Designing a nanobody against PilT protein from Thermoplasmatales

The target is PilT protein from Thermoplasmatales: MTEKVVYLDSSAIIKRYVYENGSEIIRAQYHEAYMGNVLLSFNIWNIGEVIGIFDKAHRQKRITKEQLNAVMSRFSDETRRLRKIGMVRIIPLSERIIEDSWDFVIKYHIYAADALQITSALEVRCNEFYTGDERLHTVTLSSGLKSVYLG

The starting nanobody, numbered sequentially like the target: EVQLVESGGGLVKPGGSLRLSCAASGFTLNLLVMAWFRQAPGKEREFVSAILYNGSTEYARSVKGRFTISRDNAKNSLYLQMNSLRAEDTAVYYCAAREYLANLADSSYYDYWGQGTLVTVSS

This is the structural model for those sequences.
């Protein structure tokens, strides 16, 4: 049986922990992962970006310090749990993944961090790519990946 | 799917104490927010207390100092210790939960609800 592989960029991961448009879609993917029907994936760079987004929300007073600490703990514990049961793959940034991304920067005129999402998704051969970033969604489609825009 | 089941409601005299429990079951996950709401006859549902995944708590002003919320993340269990009960605390108490952060007191952001347990405070 081939399980469905879902790639999440940082904007998609955030929707698991802070309510936004698309949170219901992302919650469903996580539930499917706990049921063994979906392999979630993201790269190690996404972890730093998610941390930065939570920190920015606190600095902007959109969440309290206690809420920041809660979402950070939940993100860490949930990711560790999913790895232990084999339902999330955290993709390391090999030299090959990084070097391959340079062509996407030039071809699609996107930031290097966005290009890394595409090359990481290609490395894991995802069935679906999830993002809340409309520009990245468009480029990902042009790269031959099935992309789901979360709004 | 997450199911929430409350227990511990009953009749108690003013000044008394009662402990409510809520067991969450279903597929394994750590709920980011668990909360208690209550609804008295003819009134709107109101926030009582919430507890975050990391143990941080929030209380409605009317219950602060009298009620203590707690959770056991390993069992996905939620508790409400209610002390110094008053007639005004008479209500159906609901356990609620959600997986993402939003306004803690806004009931519209909670996805999982128990069926409620009645607490009556009467002489």
């Amino acid at each position: 049986m081939t399980e469905k592989v879902v790639y999440l960029d940082s904007s998609a991961i955030i929707k698991r922990y802070v309510y936004e448009n698309g949170s219901e879609i992302i919650r469903a993917q996580y539930h499917e992962a706990y049921m063994g029907n979906v392999l979630l994936s993201f790269n190690i760079w996404n972890i730093g970006e998610v941390i930065g987004i939570f920190d920015k929300a606190h600095r902007q007073k959109r969440i309290t310090k206690e809420q920041l600490n809660a979402v950070m703990s939940r993100f860490s514990d949930e990711t560790r749990r999913l790895r232990k049961i084999g339902m999330v793959r955290i993709i390391p940034l090999s030299e090959r993944i990084i070097e391959d991304s340079w062509d996407f920067v030039i071809k699609y005129h996107i930031y290097a961090a966005d290009a890394l999402q595409i090359t990481s998704a290609l490395e894991v051969r995802c069935n679906e790519f999830y993002t809340g970033d409309e520009r990245l969604h468009t480029v990902t489609l042009s790269s031959g990946l099935k992309s789901v825009y979360l709004g | 799917e997450v199911q929430l089941v409350e227990s511990g409601g009953g009749l108690v005299k003013p000044g008394g104490s009662l402990r409510l429990s809520c067991a969450a079951s279903g597929f394994t996950l750590n709920l980011l927010v668990m909360a208690w709401f209550r609804q008295a006859p003819g009134k709107e549902r109101e926030f009582v207390s919430a507890i975050l995944y990391n143990g941080s708590t929030e209380y409605a002003r009317s219950v602060k100092g009298r009620f203590t919320i707690s959770r056991d993340n390993a069992k996905n269990s939620l508790y409400l210790q209610m002390n110094s009960l008053r007639a005004e605390d008479t209500a159906v108490y609901y356990c609620a939960a959600r997986e993402y952060l939003a306004n803690l007191a806004d009931s519209s952001y909670y996805d999982y609800w128990g069926q409620g347990t009645l607490v009556t405070v009467s002489s």

Every structure and outcome here is a computed prediction, with no binding measurement behind it.

The binder's Asn54 hydrogen-bonds to the backbone of target Glu66 and rests against Ala70. Does Asn54→His weaken or strengthen the association? It greatly weakens it in the prediction. His54 contacts target Ser73 instead, suggesting that the ring cannot sit where the smaller amide does.

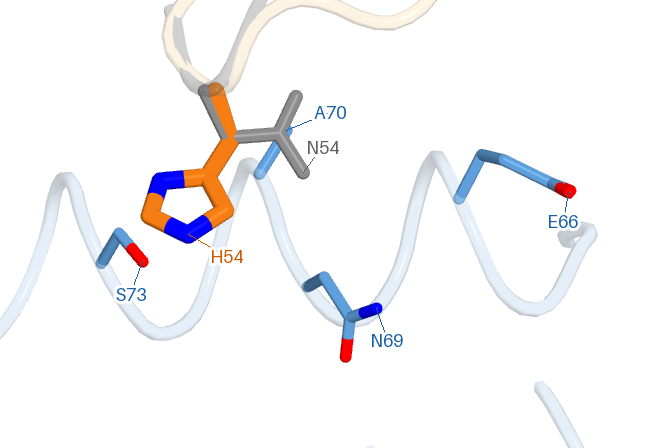
Asn54→His, with the old side chain gray, the new one orange, and target Glu66, Asn69, Ala70 and Ser73 blue. In every panel, a dashed line is a polar contact in that particular model; the text counts only contacts that most of the models share.

Binder Tyr53 lies against target Ser73, Arg74 and Asp77, hydrogen-bonding to the last, while Arg98 has no steady contact. Which binds more strongly, Tyr53→Trp + Arg98→Met or the reference, meaning the best design so far? The variant is predicted stronger and becomes the reference. Trp53 keeps the Arg74 contact and Asp77 bond, Met98 stays clear, and binder Asn30 reaches target Tyr34. The broad indole may suit Arg74, but neither substitution can be credited alone.

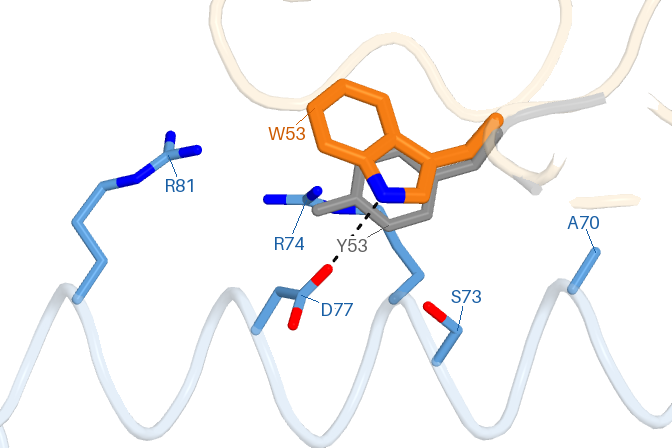
Tyr53→Trp beside target Ser73, Arg74 and Asp77.

Binder Leu29 touches target Arg81 and bonds through its backbone to Arg74. Binder Glu99 lies against target Arg16, Arg27 and His31, salt-bridging Arg16 and hydrogen-bonding to His31. Which direction does binding move with Leu29→Asp + Glu99→Asp? Downward, as modelled. Asp29 pairs with Arg81, and Asp99 keeps its bridge but loses His31, perhaps because it is too short.

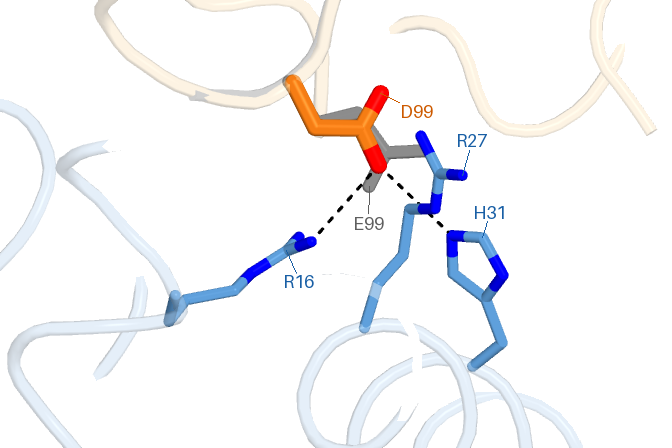
Glu99→Asp beside target Arg16, Arg27 and His31.

Binder Leu52 covers target Gln67 and Ala70, Asn54 bonds to target Glu66, and Ala102 grazes target Tyr19. Does Leu52→Ser + Asn54→Asp + Ala102→Gly weaken or strengthen the association? It is predicted to weaken it greatly. Gly102 gains a backbone bond to Gln67, but Ser52 hardly reaches Ala70, and Asp54 sits against target Asn69 and Ala70 without the Glu66 bond. Lost packing may contribute, as may aspartate's inability to donate a hydrogen bond.

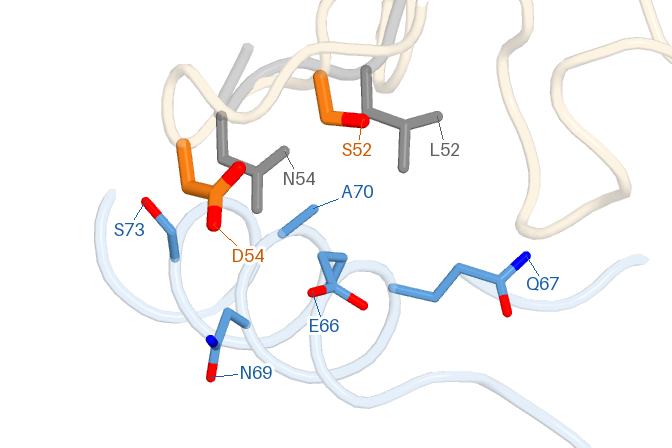
Asn54→Asp + Leu52→Ser beside target Glu66, Gln67, Asn69 and Ala70.

Binder Phe27 brushes target His31, Glu99 pairs with target Arg16, and Tyr100 lies along target Tyr17, Val18 and Tyr19. How does Phe27→Ile + Glu99→Leu + Tyr100→His rank against the reference? The reference is predicted to bind far more strongly. The variant cannot be placed reliably, so its contacts are unknown; removing an acid from between arginines is one plausible cost.

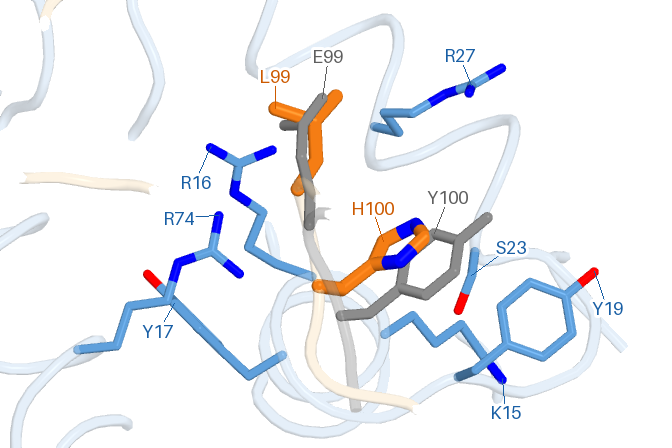
Tyr100→His + Glu99→Leu with target Arg16, Tyr17, Tyr19 and Arg27.

Binder Asn30 hydrogen-bonds to target Tyr34, Arg74 and Glu78, while Leu52 covers target Gln67 and Ala70. Which way does binding move with Asn30→Leu + Leu52→Ser? Sharply downward in the prediction, with no dependable bound arrangement. Leucine may fit poorly among polar partners, and serine offers less packing surface, but their effects are not separated.

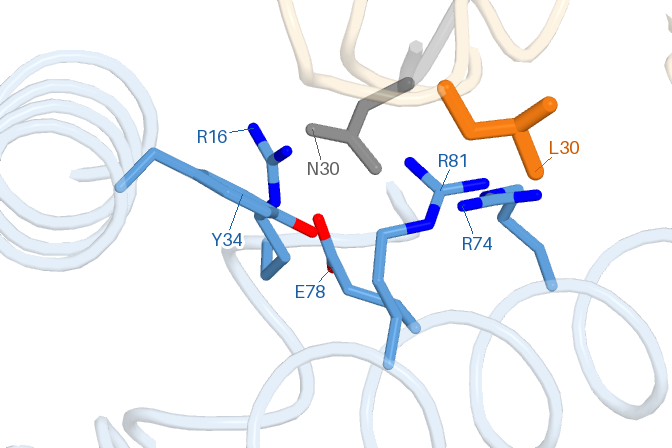
Asn30→Leu overlaid on the reference pose, near target Tyr34, Arg74 and Glu78.

Binder Leu52 meets target Gln67 and Ala70, and Tyr100 meets target Tyr17 through Tyr19. Does Leu52→His + Tyr100→Arg weaken or strengthen the association? It greatly weakens the computed association, leaving the binding geometry uncertain. These largely nonpolar contacts may accommodate an imidazole or a long, charged chain poorly.

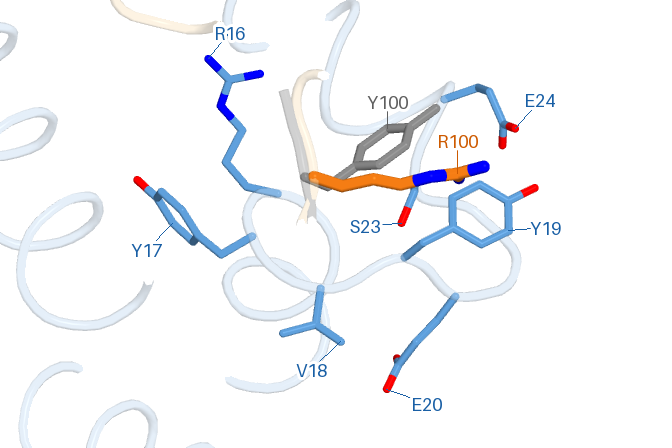
Tyr100→Arg overlaid on the reference pose, near target Arg16, Tyr17, Val18 and Tyr19.

Binder Trp53 leans on target Arg74 and bonds to Asp77, while Ser56 touches target Glu66. Which binds more strongly, Trp53→Arg + Ser56→Asp or the reference? The reference, by a wide predicted margin. No trustworthy complex emerges. Repulsion is a possible cause, since each new charge would face a like one on the target.

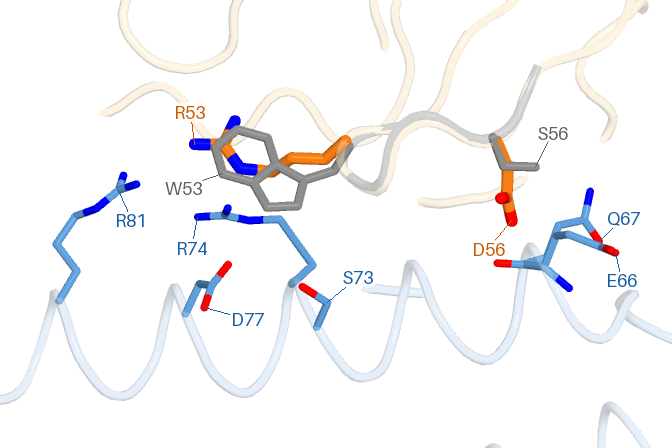
Trp53→Arg + Ser56→Asp overlaid on the reference pose, near target Glu66, Arg74 and Asp77.

Binder Glu99 bridges to target Arg16. Binder Leu101 bonds backbone to backbone with target Tyr17 and Tyr19 and nestles against Ile63, Gln67 and Val71. Where does binding go with Glu99→Gln + Leu101→Tyr? Far downward, as computed, and the variant has no reliable placement. Glutamine cannot form the salt bridge, and tyrosine may crowd the leucine's niche; either could be responsible.

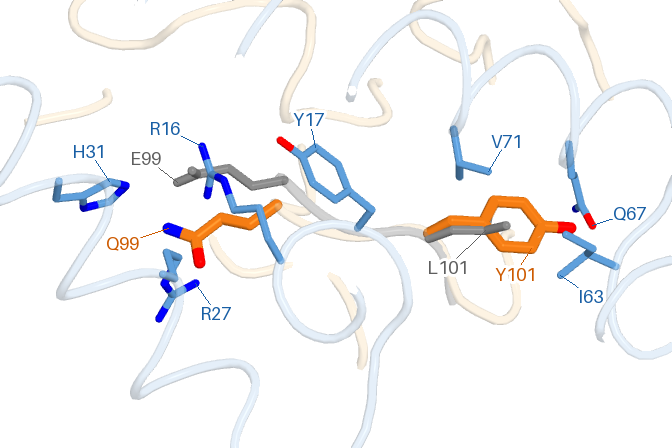
Leu101→Tyr + Glu99→Gln overlaid on the reference pose, near target Arg16, Ile63, Gln67 and Val71.

Binder Leu29 touches target Arg81 and makes a backbone bond to Arg74. Does Leu29→Asp alone weaken or strengthen the association? It does neither appreciably in the prediction, and is not kept. The backbone bond survives, though the Arg81 contact and binder Trp53's bond to target Asp77 go. This points to Glu99→Asp as the likely liability in the earlier pair.

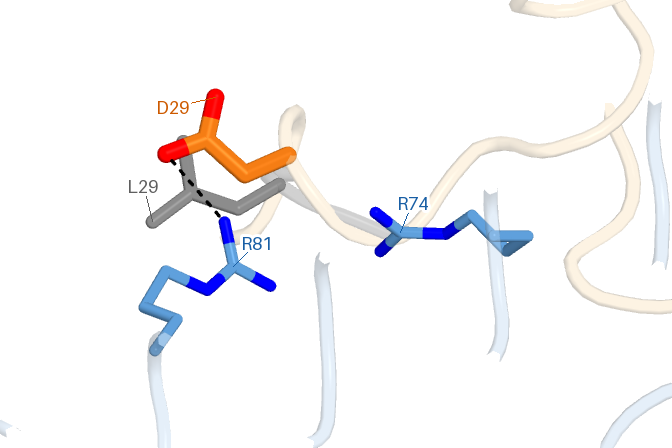
Leu29→Asp beside target Arg74 and Arg81.

Binder Asn30 bonds to target Tyr34, Arg74 and Glu78, Val33 has no steady contact, and Tyr100 lines target Tyr17 through Tyr19. How does Asn30→Gly + Val33→Ile + Tyr100→Thr rank against the reference? The variant is modelled as stronger, and all three substitutions carry forward. Thr100 keeps the packing and bonds to the backbone of target Arg16, while Gly30 and Ile33 make no lasting contact. Binder Trp53 trades its Asp77 bond for packing against target Ala70 and Val71, binder Glu58 bonds to target Gln67, and binder Leu32 loses contact. The interface may settle into a better fit, though no single cause is isolated.

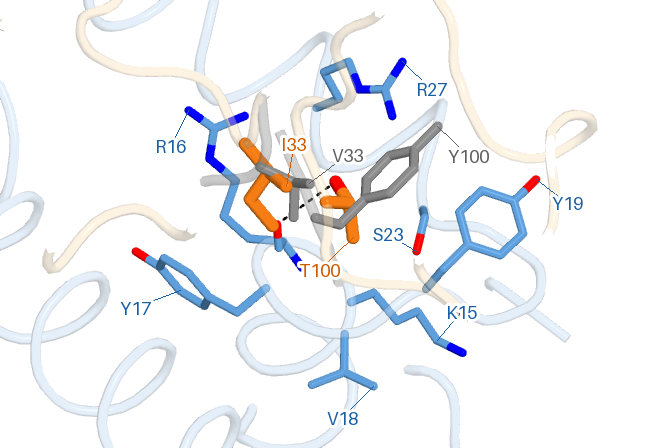
Tyr100→Thr + Val33→Ile with target Arg16, Tyr17, Val18 and Tyr19.

Binder Leu32 now has no steady target contact. Which direction does binding move with Leu32→Phe? Upward in the prediction, making this the reference. Phe32 also stays off the target, but binder Leu31 gains contact with target Arg74, and binder Ala102 with target Tyr19. Its own contacts do not explain the gain; the ring may help position the loops.

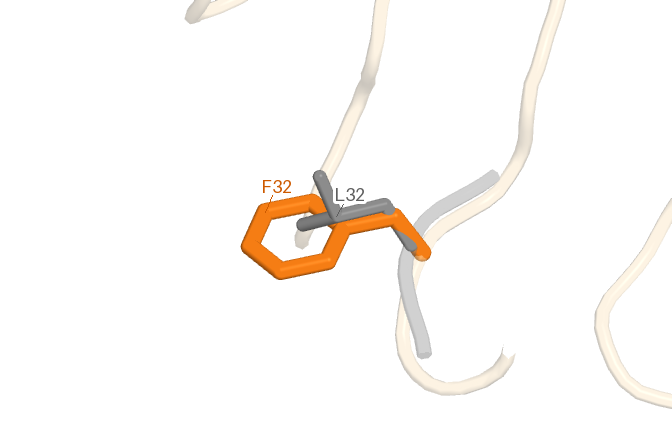
Leu32→Phe, with no target residue near enough to draw.

Binder Ser56 skims target Glu66, Tyr109 rests on target Tyr19, and Asp111 salt-bridges target Arg27. Does Ser56→His + Tyr109→Phe + Asp111→Glu weaken or strengthen the association? Neither, as predicted, so the reference stands. His56 lies against Glu66, Phe109 retains Tyr19, and Glu111 keeps the bridge. Preserving the ring and the charge probably explains why little changes.

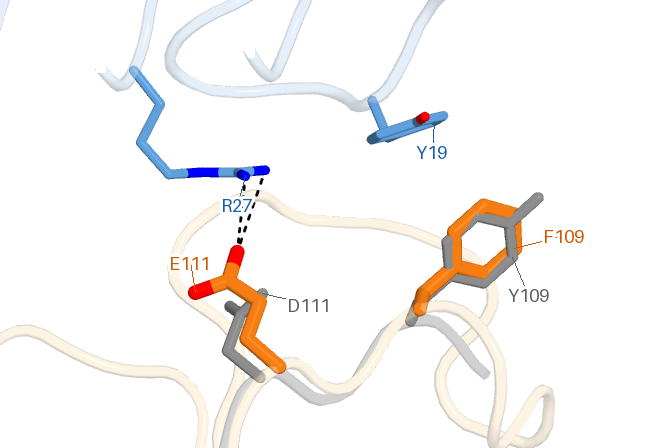
Asp111→Glu + Tyr109→Phe beside target Tyr19 and Arg27.

Binder Leu52 still covers target Gln67 and Ala70. Which binds more strongly, Leu52→Ser alone or the reference? The reference is predicted stronger. Ser52 only grazes Ala70, and binder Glu58 loses its bond to Gln67. Serine seems too small, which may also have hurt the earlier combinations containing it.

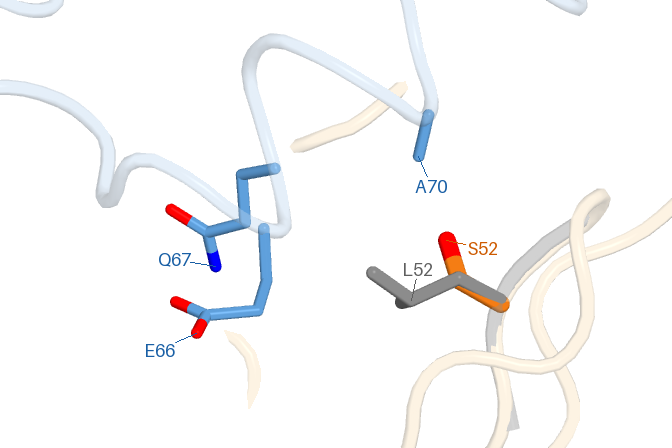
Leu52→Ser beside target Glu66, Gln67 and Ala70.

This step starts from the same binder Leu52 against target Gln67 and Ala70. Which way does binding move with Leu52→Tyr? Predicted binding stays about flat, and leucine is retained. Tyr52 touches both residues and hydrogen-bonds to Gln67, while binder Glu58 loses that bond and lies near the like charge of target Glu66. Gains and losses may cancel.

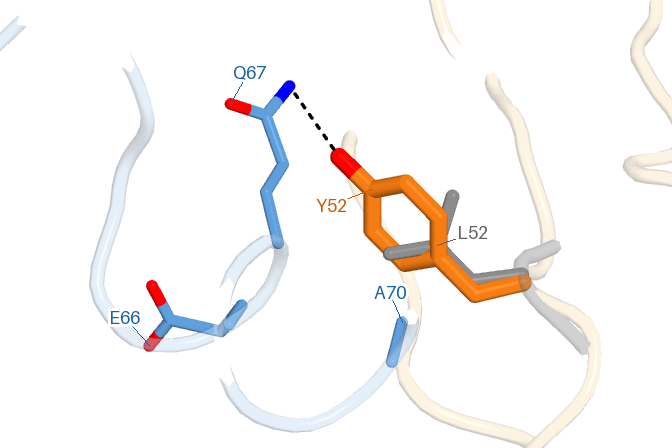
Leu52→Tyr beside target Glu66, Gln67 and Ala70.

The best design carries Asn30→Gly + Leu32→Phe + Val33→Ile + Tyr53→Trp + Arg98→Met + Tyr100→Thr. Its interface is modelled confidently, and it is predicted to bind far better than the start.

Its sequence: EVQLVESGGGLVKPGGSLRLSCAASGFTLGLFIMAWFRQAPGKEREFVSAILWNGSTEYARSVKGRFTISRDNAKNSLYLQMNSLRAEDTAVYYCAAMETLANLADSSYYDYWGQGTLVTVSS

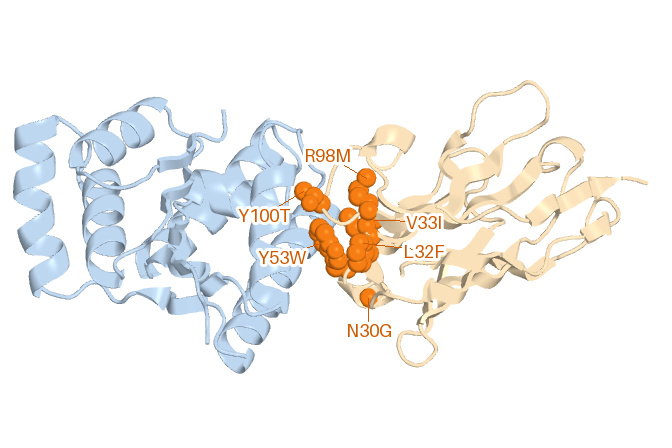
The whole final complex, with the target pale blue, the binder pale orange, and side chains that differ from the start as orange spheres.

The predictions favor a binder that holds two patches of this target. On the patch around target Arg16 through Tyr19, Arg27 and His31, they favor glutamate at binder position 99, apparently for both charge and reach, with threonine at 100 and leucine at 101 bonding to the target backbone. Tyrosine or phenylalanine appears to serve at 109, and either acid at 111.

Along the target helix from Glu66 to Arg74, they favor packing bulk: leucine or tyrosine at binder position 52 and tryptophan at 53, with asparagine kept at 54. Phenylalanine at 32 seems to help indirectly. Support for Trp53 and Thr100 comes only from combined substitutions.

The predictions argue against serine at 52 and histidine at 54. Less directly, they also discourage shortening or neutralizing Glu99, enlarging Leu101, and placing like charges opposite target Arg74 or Glu66.